User: The target is a DinB-like domain-containing protein from Bacillaceae: MENMILKHMDVVRGITISILEKTTEEAADITPKGFNNNIRWNLGHIAFIQEKLVFGLAGEPMQTPESYESFFGAGTKPADWTEAAPSLEEIAKVLKDQAHRIKEFMPQQFDKQLITPFTNKAGINFTTVGETFLFSFYHEAMHVETIKQIGKAAAAQ
The starting minibinder is: MAGLSPAERRRRIEAVLQAIEAFLESDGSGDSAEWRAYLRAIHKLFGTFDGPDRRAYRRLFAR

The predicted pose of the binder on its target:
């Protein structure tokens, strides 16, 4: 089961990275009508939230660059950025390094208690690292689908 | 709010794991029927996610 779940993470992250690699720096900064963010934000948000769900909530040090919270954390948006956001090349390196670090960390950590257990808006209680890890695939997949919709909307101008 | 019973949560977790297995046995495409089935199963387990882009959530599940 753990081996299957770690393999699934690699496949999902591979989809994310494939989309990133097909995206130009210019396209990444387009916020189409009807959206409050862009592709760059969604990619950085995947990285930041995944780090929080696997490491931060487990009480482990977060290793994404410190600026990622202010660029990509919950409640942020590109319209509020006052400095240049990270390049797609940097975000790709962060995403790849993070996947490697998760594979080193997660074995034998699935039952580890969260430092800060929580209940999401749907009423689902999270108490273990394994639960937040499983949730992280949903979170990443939703943002991958958002990126696809942004790309379609931007292409339609 | 009515939380999930332990039995229902287990059923939903099992459905997600079965969908993951089916997806991994497929071509692993992010555009496949297995990918969409996985998204439906994991959405059912974790429910509404009020992220910064609520419109994208609605588009994904509205068909």
């Amino acid at each position: 089961m753990e081996n299957m779940i770690l393999k699934h993470m690699d496949v999902v992250r591979g989809i994310t990275i494939s989309i990133l690699e097909k995206t130009t720096e210019e396209a990444a900064d387009i916020t189409p009508k009807g959206f409050n963010n862009n592709i760059r934000w969604n990619l950085g948000h995947i990285a930041f939230i995944q780090e929080k769900l696997v490491f931060g909530l487990a009480g482990e040090p977060m290793q994404t660059p410190e600026s990622y919270e202010s660029f990509f954390g919950a409640g942020t948006k590109p319209a509020d950025w006052t400095e240049a956001a990270p390049s797609l090349e940097e975000i790709a390196k962060v995403l790849k390094d993070q996947a490697h670090r998760i594979k080193e960390f997660m074995p034998q950590q699935f039952d580890k208690q969260l430092i800060t257990p929580f209940t999401n808006k749907a009423g689902i209680n999270f108490t273990t690292v394994g639960e937040t890890f499983l949730f992280s695939f949903y979170h990443e997949a939703m943002h991958v689908e958002t990126i696809k919709q942004i790309g379609k909307a931007a292409a339609a101008q | 709010m009515a939380g999930l019973s332990p039995a229902e949560r287990r059923r939903r977790i099992e459905a997600v794991l079965q969908a993951i297995e089916a997806f991994l046995e497929s071509d692993g495409s992010g555009d496949s029927a297995e990918w969409r089935a996985y998204l439906r199963a994991i959405h059912k387990l974790f429910g509404t996610f009020d992220g910064p882009d609520r419109r994208a959530y609605r588009r994904l599940f509205a068909r």
Where do they meet?

Reply: On a mostly helical face of the target. The binder's first helix lies against target Met4, His8 and Val11, while its second sets Phe46 among target Phe126, Leu134, Phe135 and Tyr138. Salt bridges join binder Asp31 and Asp50 to target Lys148 and Lys121. All structures and outcomes here are computed, not measured. Each variant changes the best binder so far, called the template.

User: What is expected from leucine 4 to histidine with phenylalanine 46 to methionine?

Reply: Weaker predicted binding, with no reliable pose. Binder Leu4 only grazes target Ile124, whereas Phe46 fills a largely aromatic patch. Losing that ring is the likelier cause, though the changes are not separated.

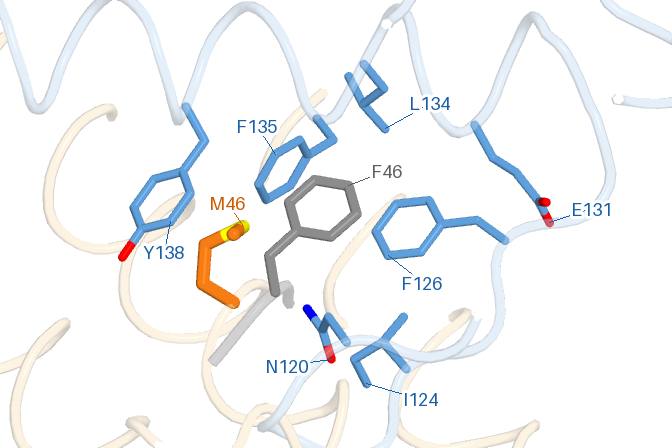
Phenylalanine 46 to methionine, overlaid on the template's pose near target Phe126 and Tyr138, with the old side chain gray, the new orange and target residues blue. Throughout, dashed lines are the polar contacts of just the one model drawn; the text counts only contacts that most of the models share.

User: Would leucine 39 to asparagine with aspartate 50 to serine make a poorer binder?

Reply: Yes, a poorer one is predicted. In the template, Leu39 rests against target Glu145 and Asp50 pairs with target Lys121. The variant's placement is uncertain, but neutral serine cannot keep a salt bridge.

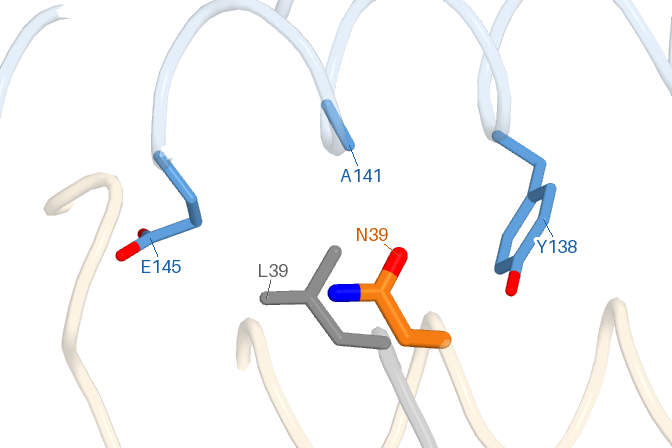
Leucine 39 to asparagine, beside target Tyr138, Ala141 and Glu145.

User: Is tyrosine 38 to alanine with phenylalanine 46 to arginine going to bind worse?

Reply: Yes, it is modelled as worse, without a settled pose. Alanine cannot make binder Tyr38's hydrogen bonds to target His8 and the Phe137 backbone, and arginine would bring charge into a hydrophobic patch.

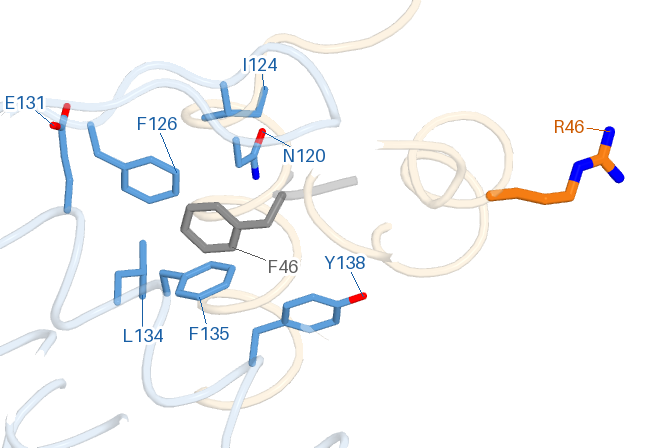
Phenylalanine 46 to arginine, overlaid on the template's pose near target Leu134 and Phe135.

User: Would glycine 30 to glutamate with phenylalanine 46 to serine tighten or loosen the grip?

Reply: Loosen it, by prediction, and no clear pose emerges. Binder Gly30's backbone hydrogen-bonds to target Lys148. Glutamate might strain that loop, while serine is probably too small and polar to replace the ring.

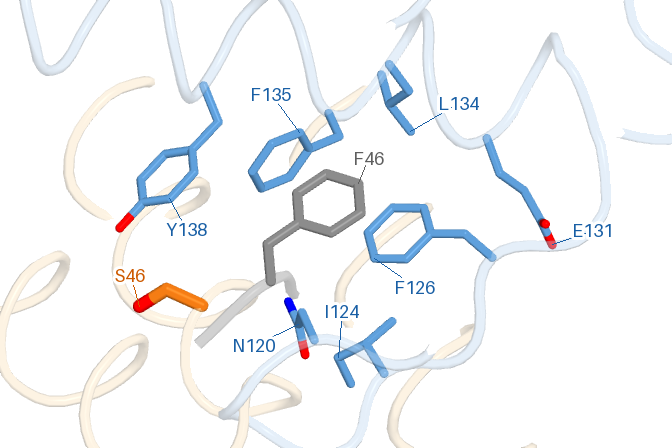
Phenylalanine 46 to serine, overlaid on the template's pose near target Phe126 and Leu134.

User: After leucine 17 to alanine and tyrosine 38 to methionine, how well does it bind?

Reply: Less well, the prediction says, leaving the pose unresolved. Alanine shortens the side chain that meets target Met4, and methionine lacks binder Tyr38's hydroxyl. Either could matter.

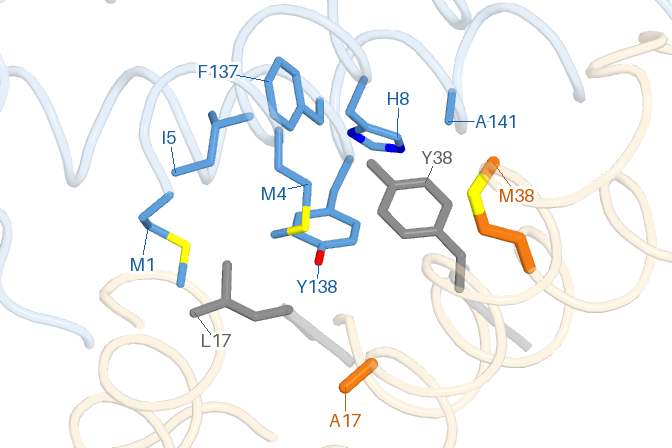
Leucine 17 to alanine and tyrosine 38 to methionine, near target Met4, His8 and Phe137.

User: How does leucine 39 to asparagine with leucine 45 to tryptophan change affinity?

Reply: It lowers predicted affinity, with no dependable pose. Binder Leu45 just brushes target Ile124 and Leu134. Tryptophan may be too bulky there, or asparagine may lose the packing against target Glu145.

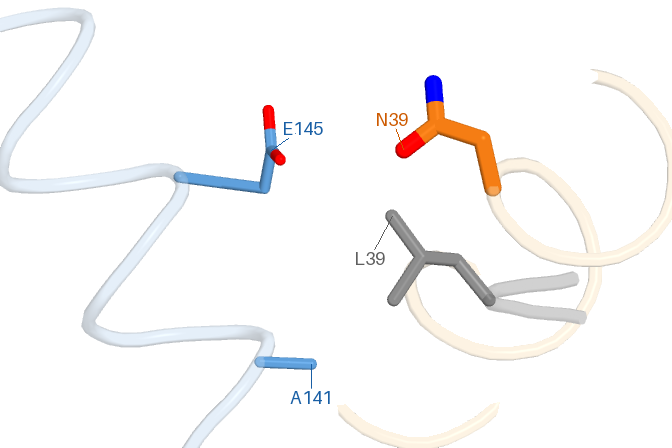
Leucine 39 to asparagine, overlaid on the template's pose near target Ala141 and Glu145.

User: What is expected from phenylalanine 46 to valine with proline 52 to alanine?

Reply: Binding is predicted to suffer, and the pose is doubtful. Valine has less reach into the aromatic patch and suits helices poorly. Binder Pro52 touches target Trp41 and may also stiffen its own loop.

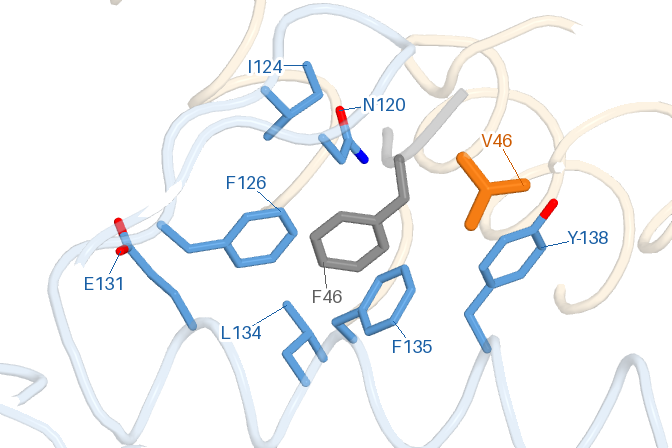
Phenylalanine 46 to valine, overlaid on the template's pose near target Phe135 and Tyr138.

User: Would glutamate 21 to aspartate with leucine 45 to isoleucine make a poorer binder?

Reply: Yes, by prediction. The original residues only skim target Met4, Ile124 and Leu134, and the variant cannot be placed reliably, so contacts explain little. Both replacements favor helices less, which might contribute.

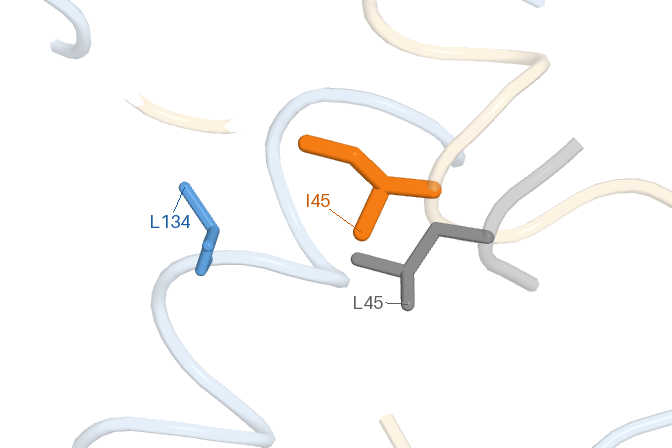
Leucine 45 to isoleucine, beside target Leu134.

User: Is glutamate 21 to arginine with isoleucine 42 to alanine going to bind worse?

Reply: No, it is predicted to bind far better, and becomes the template. Binder Arg21 lies against target Met4, which glutamate hardly reaches. Binder Ala42 keeps isoleucine's contact with target Tyr138 but not Phe137.

Binder Arg9 gains a hydrogen bond to the target's Asn125 backbone, and binder Leu24 reaches target Met4. Binder Tyr38 gives up its hydrogen bond to target His8 and gains one to the target's Tyr138 backbone. Small alanine may let the helices settle closer, but neither change can be credited alone.

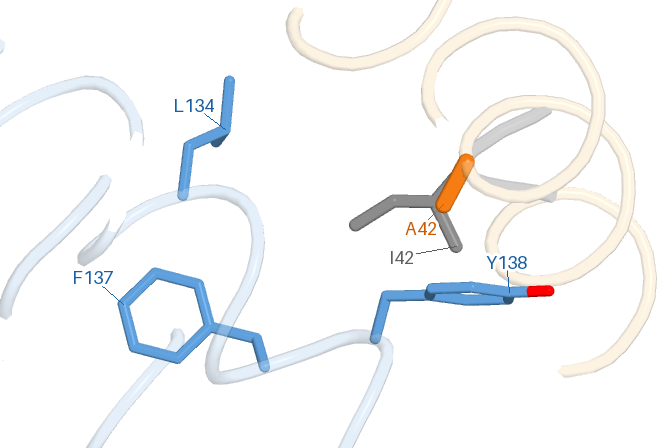
Isoleucine 42 to alanine, beside target Leu134, Phe137 and Tyr138.

User: Would isoleucine 20 to tryptophan with phenylalanine 61 to tryptophan tighten or loosen the grip?

Reply: The modelled grip loosens greatly, with no trustworthy pose. In this template Ile20 nestles against target Met4 and His8, while Phe61 has no lasting contact. Crowding at binder position 20 is a plausible cause.

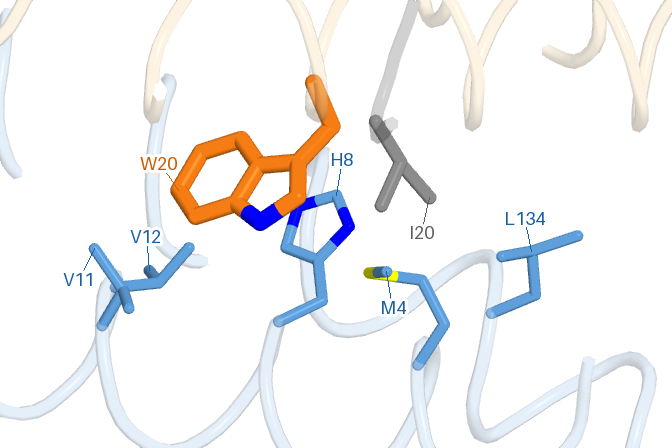
Isoleucine 20 to tryptophan, near target Met4, His8 and Val11.

User: After tyrosine 38 to methionine and proline 52 to glutamate, how well does it bind?

Reply: About as well, by prediction, so the template stays. In a different pose, binder Met38 leans on target Tyr138, without tyrosine's hydrogen bond or its packing against target His8 and Phe137. Binder Glu52 loses proline's contact with target Trp41. The contacts do not explain why these losses are tolerated.

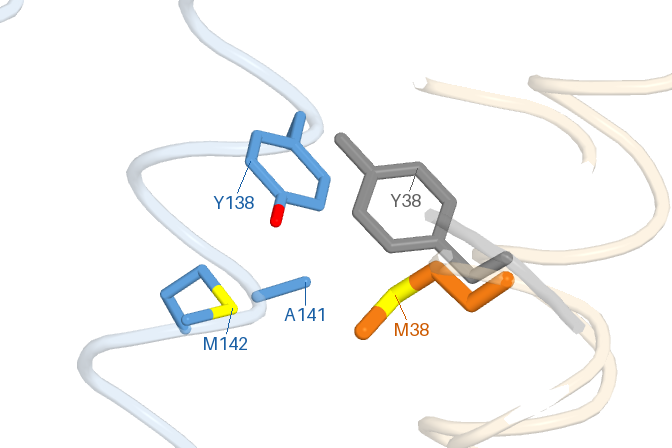
Tyrosine 38 to methionine near target Tyr138 and Met142, with the old binder overlaid on the new pose.

User: How does glycine 28 to arginine with threonine 48 to aspartate change affinity?

Reply: It raises predicted affinity, and both loop changes join the template. Binder Gly28 scarcely meets target Val11 and Ile15, whereas arginine packs against Val11, perhaps outweighing its nearness to the target's positive Lys7. Binder Asp48, like threonine, only grazes target Ala122. Their separate contributions are unknown.

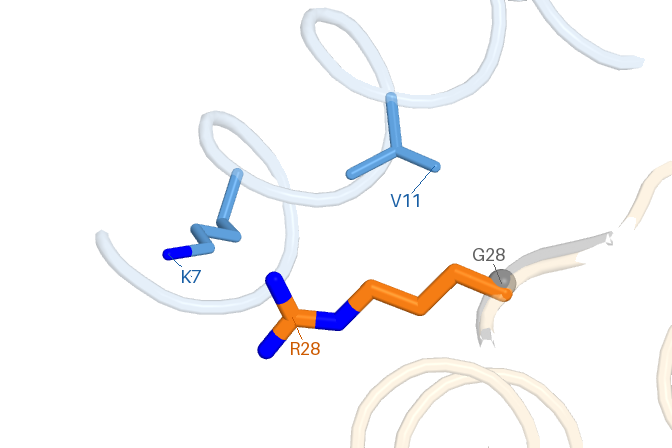
Glycine 28 to arginine, beside target Lys7 and Val11.

User: What is expected from isoleucine 20 to valine with tyrosine 38 to methionine?

Reply: Much weaker predicted binding, in a different pose. Binder Val20 keeps target Phe137 but loses Met4 and His8, and binder Met38 meets only target Tyr138. That methionine is tolerated in an earlier pairing, which casts suspicion on valine, although the template differs too.

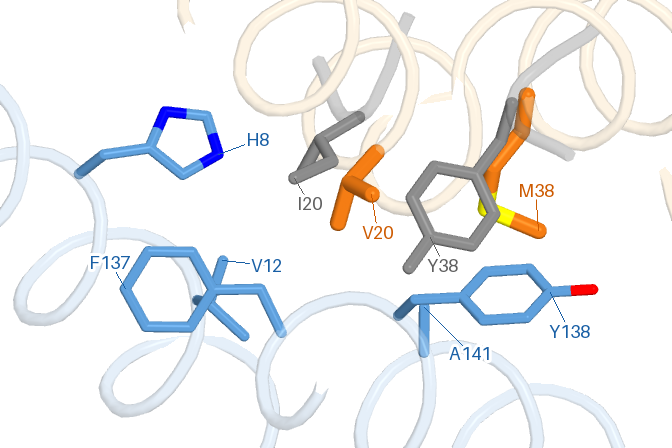
Isoleucine 20 to valine and tyrosine 38 to methionine near target His8, Phe137 and Tyr138, with the old binder overlaid on the new pose.

User: Would arginine 9 to tyrosine with tyrosine 38 to isoleucine make a poorer binder?

Reply: Yes, far poorer in the prediction. Template Arg9 bonds to the target's Asn125 backbone and pairs with target Glu131, a salt bridge tyrosine cannot make. The binder sits differently, and neither new residue holds a steady contact, suggesting two lost anchors.

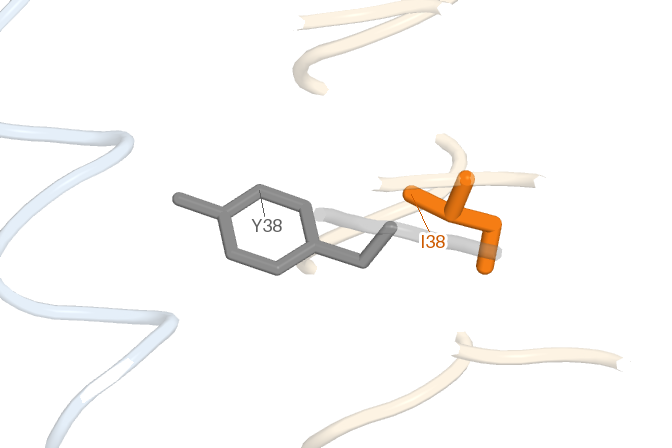
Tyrosine 38 to isoleucine, with the old binder overlaid on the new pose and no target residue near enough to draw.

User: Is tyrosine 38 to phenylalanine with phenylalanine 49 to tyrosine going to bind worse?

Reply: Yes, far worse as modelled, and in another pose. Binder Phe38 touches target Tyr138 but lacks the hydroxyl to bond with its backbone. Binder residue 49 leaves target Phe135, Tyr138, His139 and Met142 for Gly123, Ile124 and Asn125, perhaps because its added hydroxyl fits the original site badly.

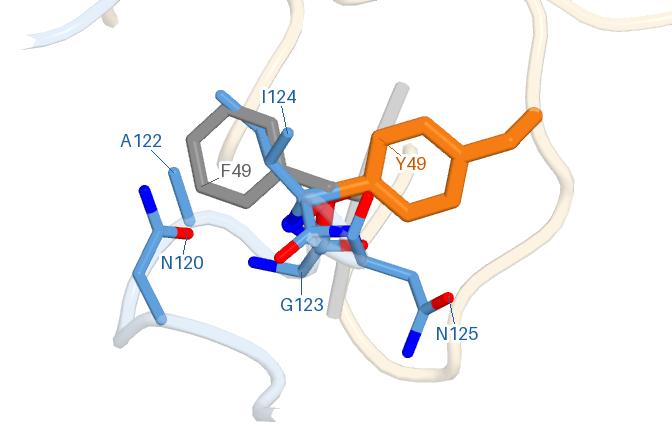
Phenylalanine 49 to tyrosine near target Gly123, Ile124 and Asn125, with the old binder overlaid on the new pose.

User: Would leucine 17 to lysine with arginine 28 to leucine tighten or loosen the grip?

Reply: It is expected to loosen. Binder Leu17 covers target Met1, Met4 and Ile5, but lysine keeps only Met1. Distant contacts with target Phe35 and His143 also vanish. Binder Leu28 still meets target Val11, so charged lysine on a hydrophobic surface seems the likelier cause.

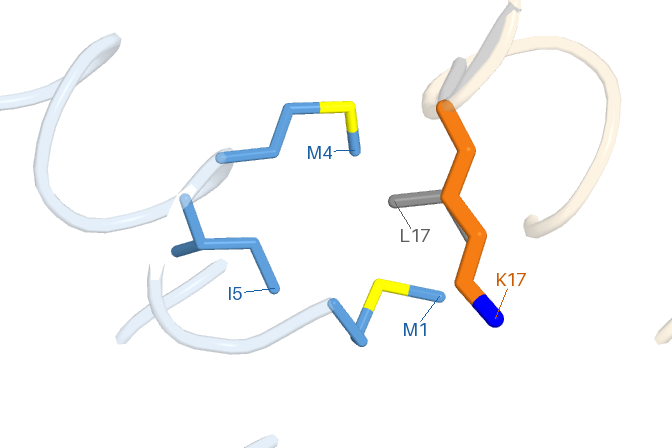
Leucine 17 to lysine, beside target Met1, Met4 and Ile5.

User: After leucine 17 to isoleucine and arginine 21 to leucine, how well does it bind?

Reply: Far less well, by prediction. The binder slides, putting its Ile17 on target Met4 and His8 and moving its residue 21 from target Met4 to Val11. It also loses a hydrogen bond to target Asn125 and some packing on target His143 and Phe35. Side-chain shape apparently matters here as well as hydrophobicity.

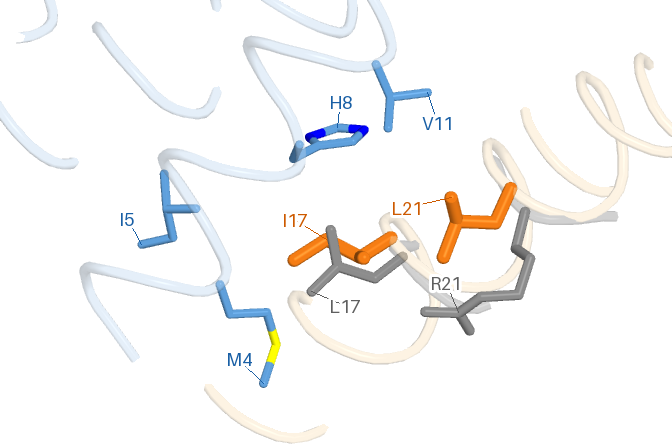
Leucine 17 to isoleucine and arginine 21 to leucine near target Met4, His8 and Val11, with the old binder overlaid on the new pose.

User: Which design ranks highest overall?

Reply: The one carrying glutamate 21 to arginine, isoleucine 42 to alanine, glycine 28 to arginine and threonine 48 to aspartate. It has a confidently modelled interface and is predicted to bind far better than the start.
Its sequence is: MAGLSPAERRRRIEAVLQAIRAFLESDRSGDSAEWRAYLRAAHKLFGDFDGPDRRAYRRLFAR

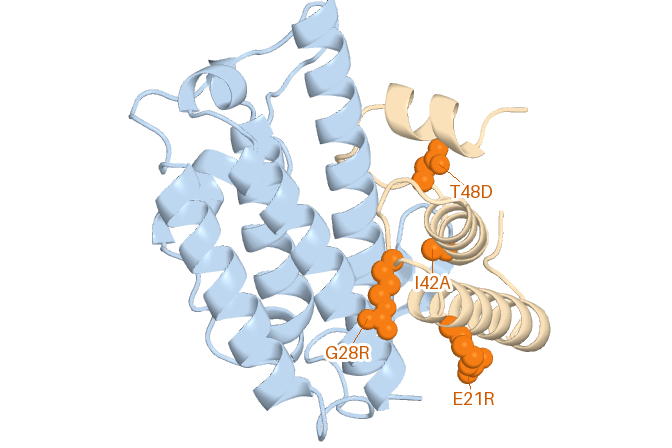
The whole final complex, with the target pale blue, the binder pale orange and side chains that differ from the start as orange spheres.

User: What does this target want from a binder?

Reply: The predictions favor closely fitted hydrophobic side chains: binder Leu17 and Ile20 around target Met4, and binder Phe46 and Phe49 around target Phe135 and Tyr138. Binder Tyr38 supplies both a ring and a hydrogen bond, though methionine is tolerated in one pairing. On the binder, they also favor small Ala42 together with Arg21, and Arg28 together with Asp48, while keeping the salt bridges from Arg9, Asp31 and Asp50 to target Glu131, Lys148 and Lys121.

They disfavor binders that lose the ring at 46, resize 20, put charge at 17 or place asparagine at 39. Because the changes come in pairs, each single-position preference remains an inference.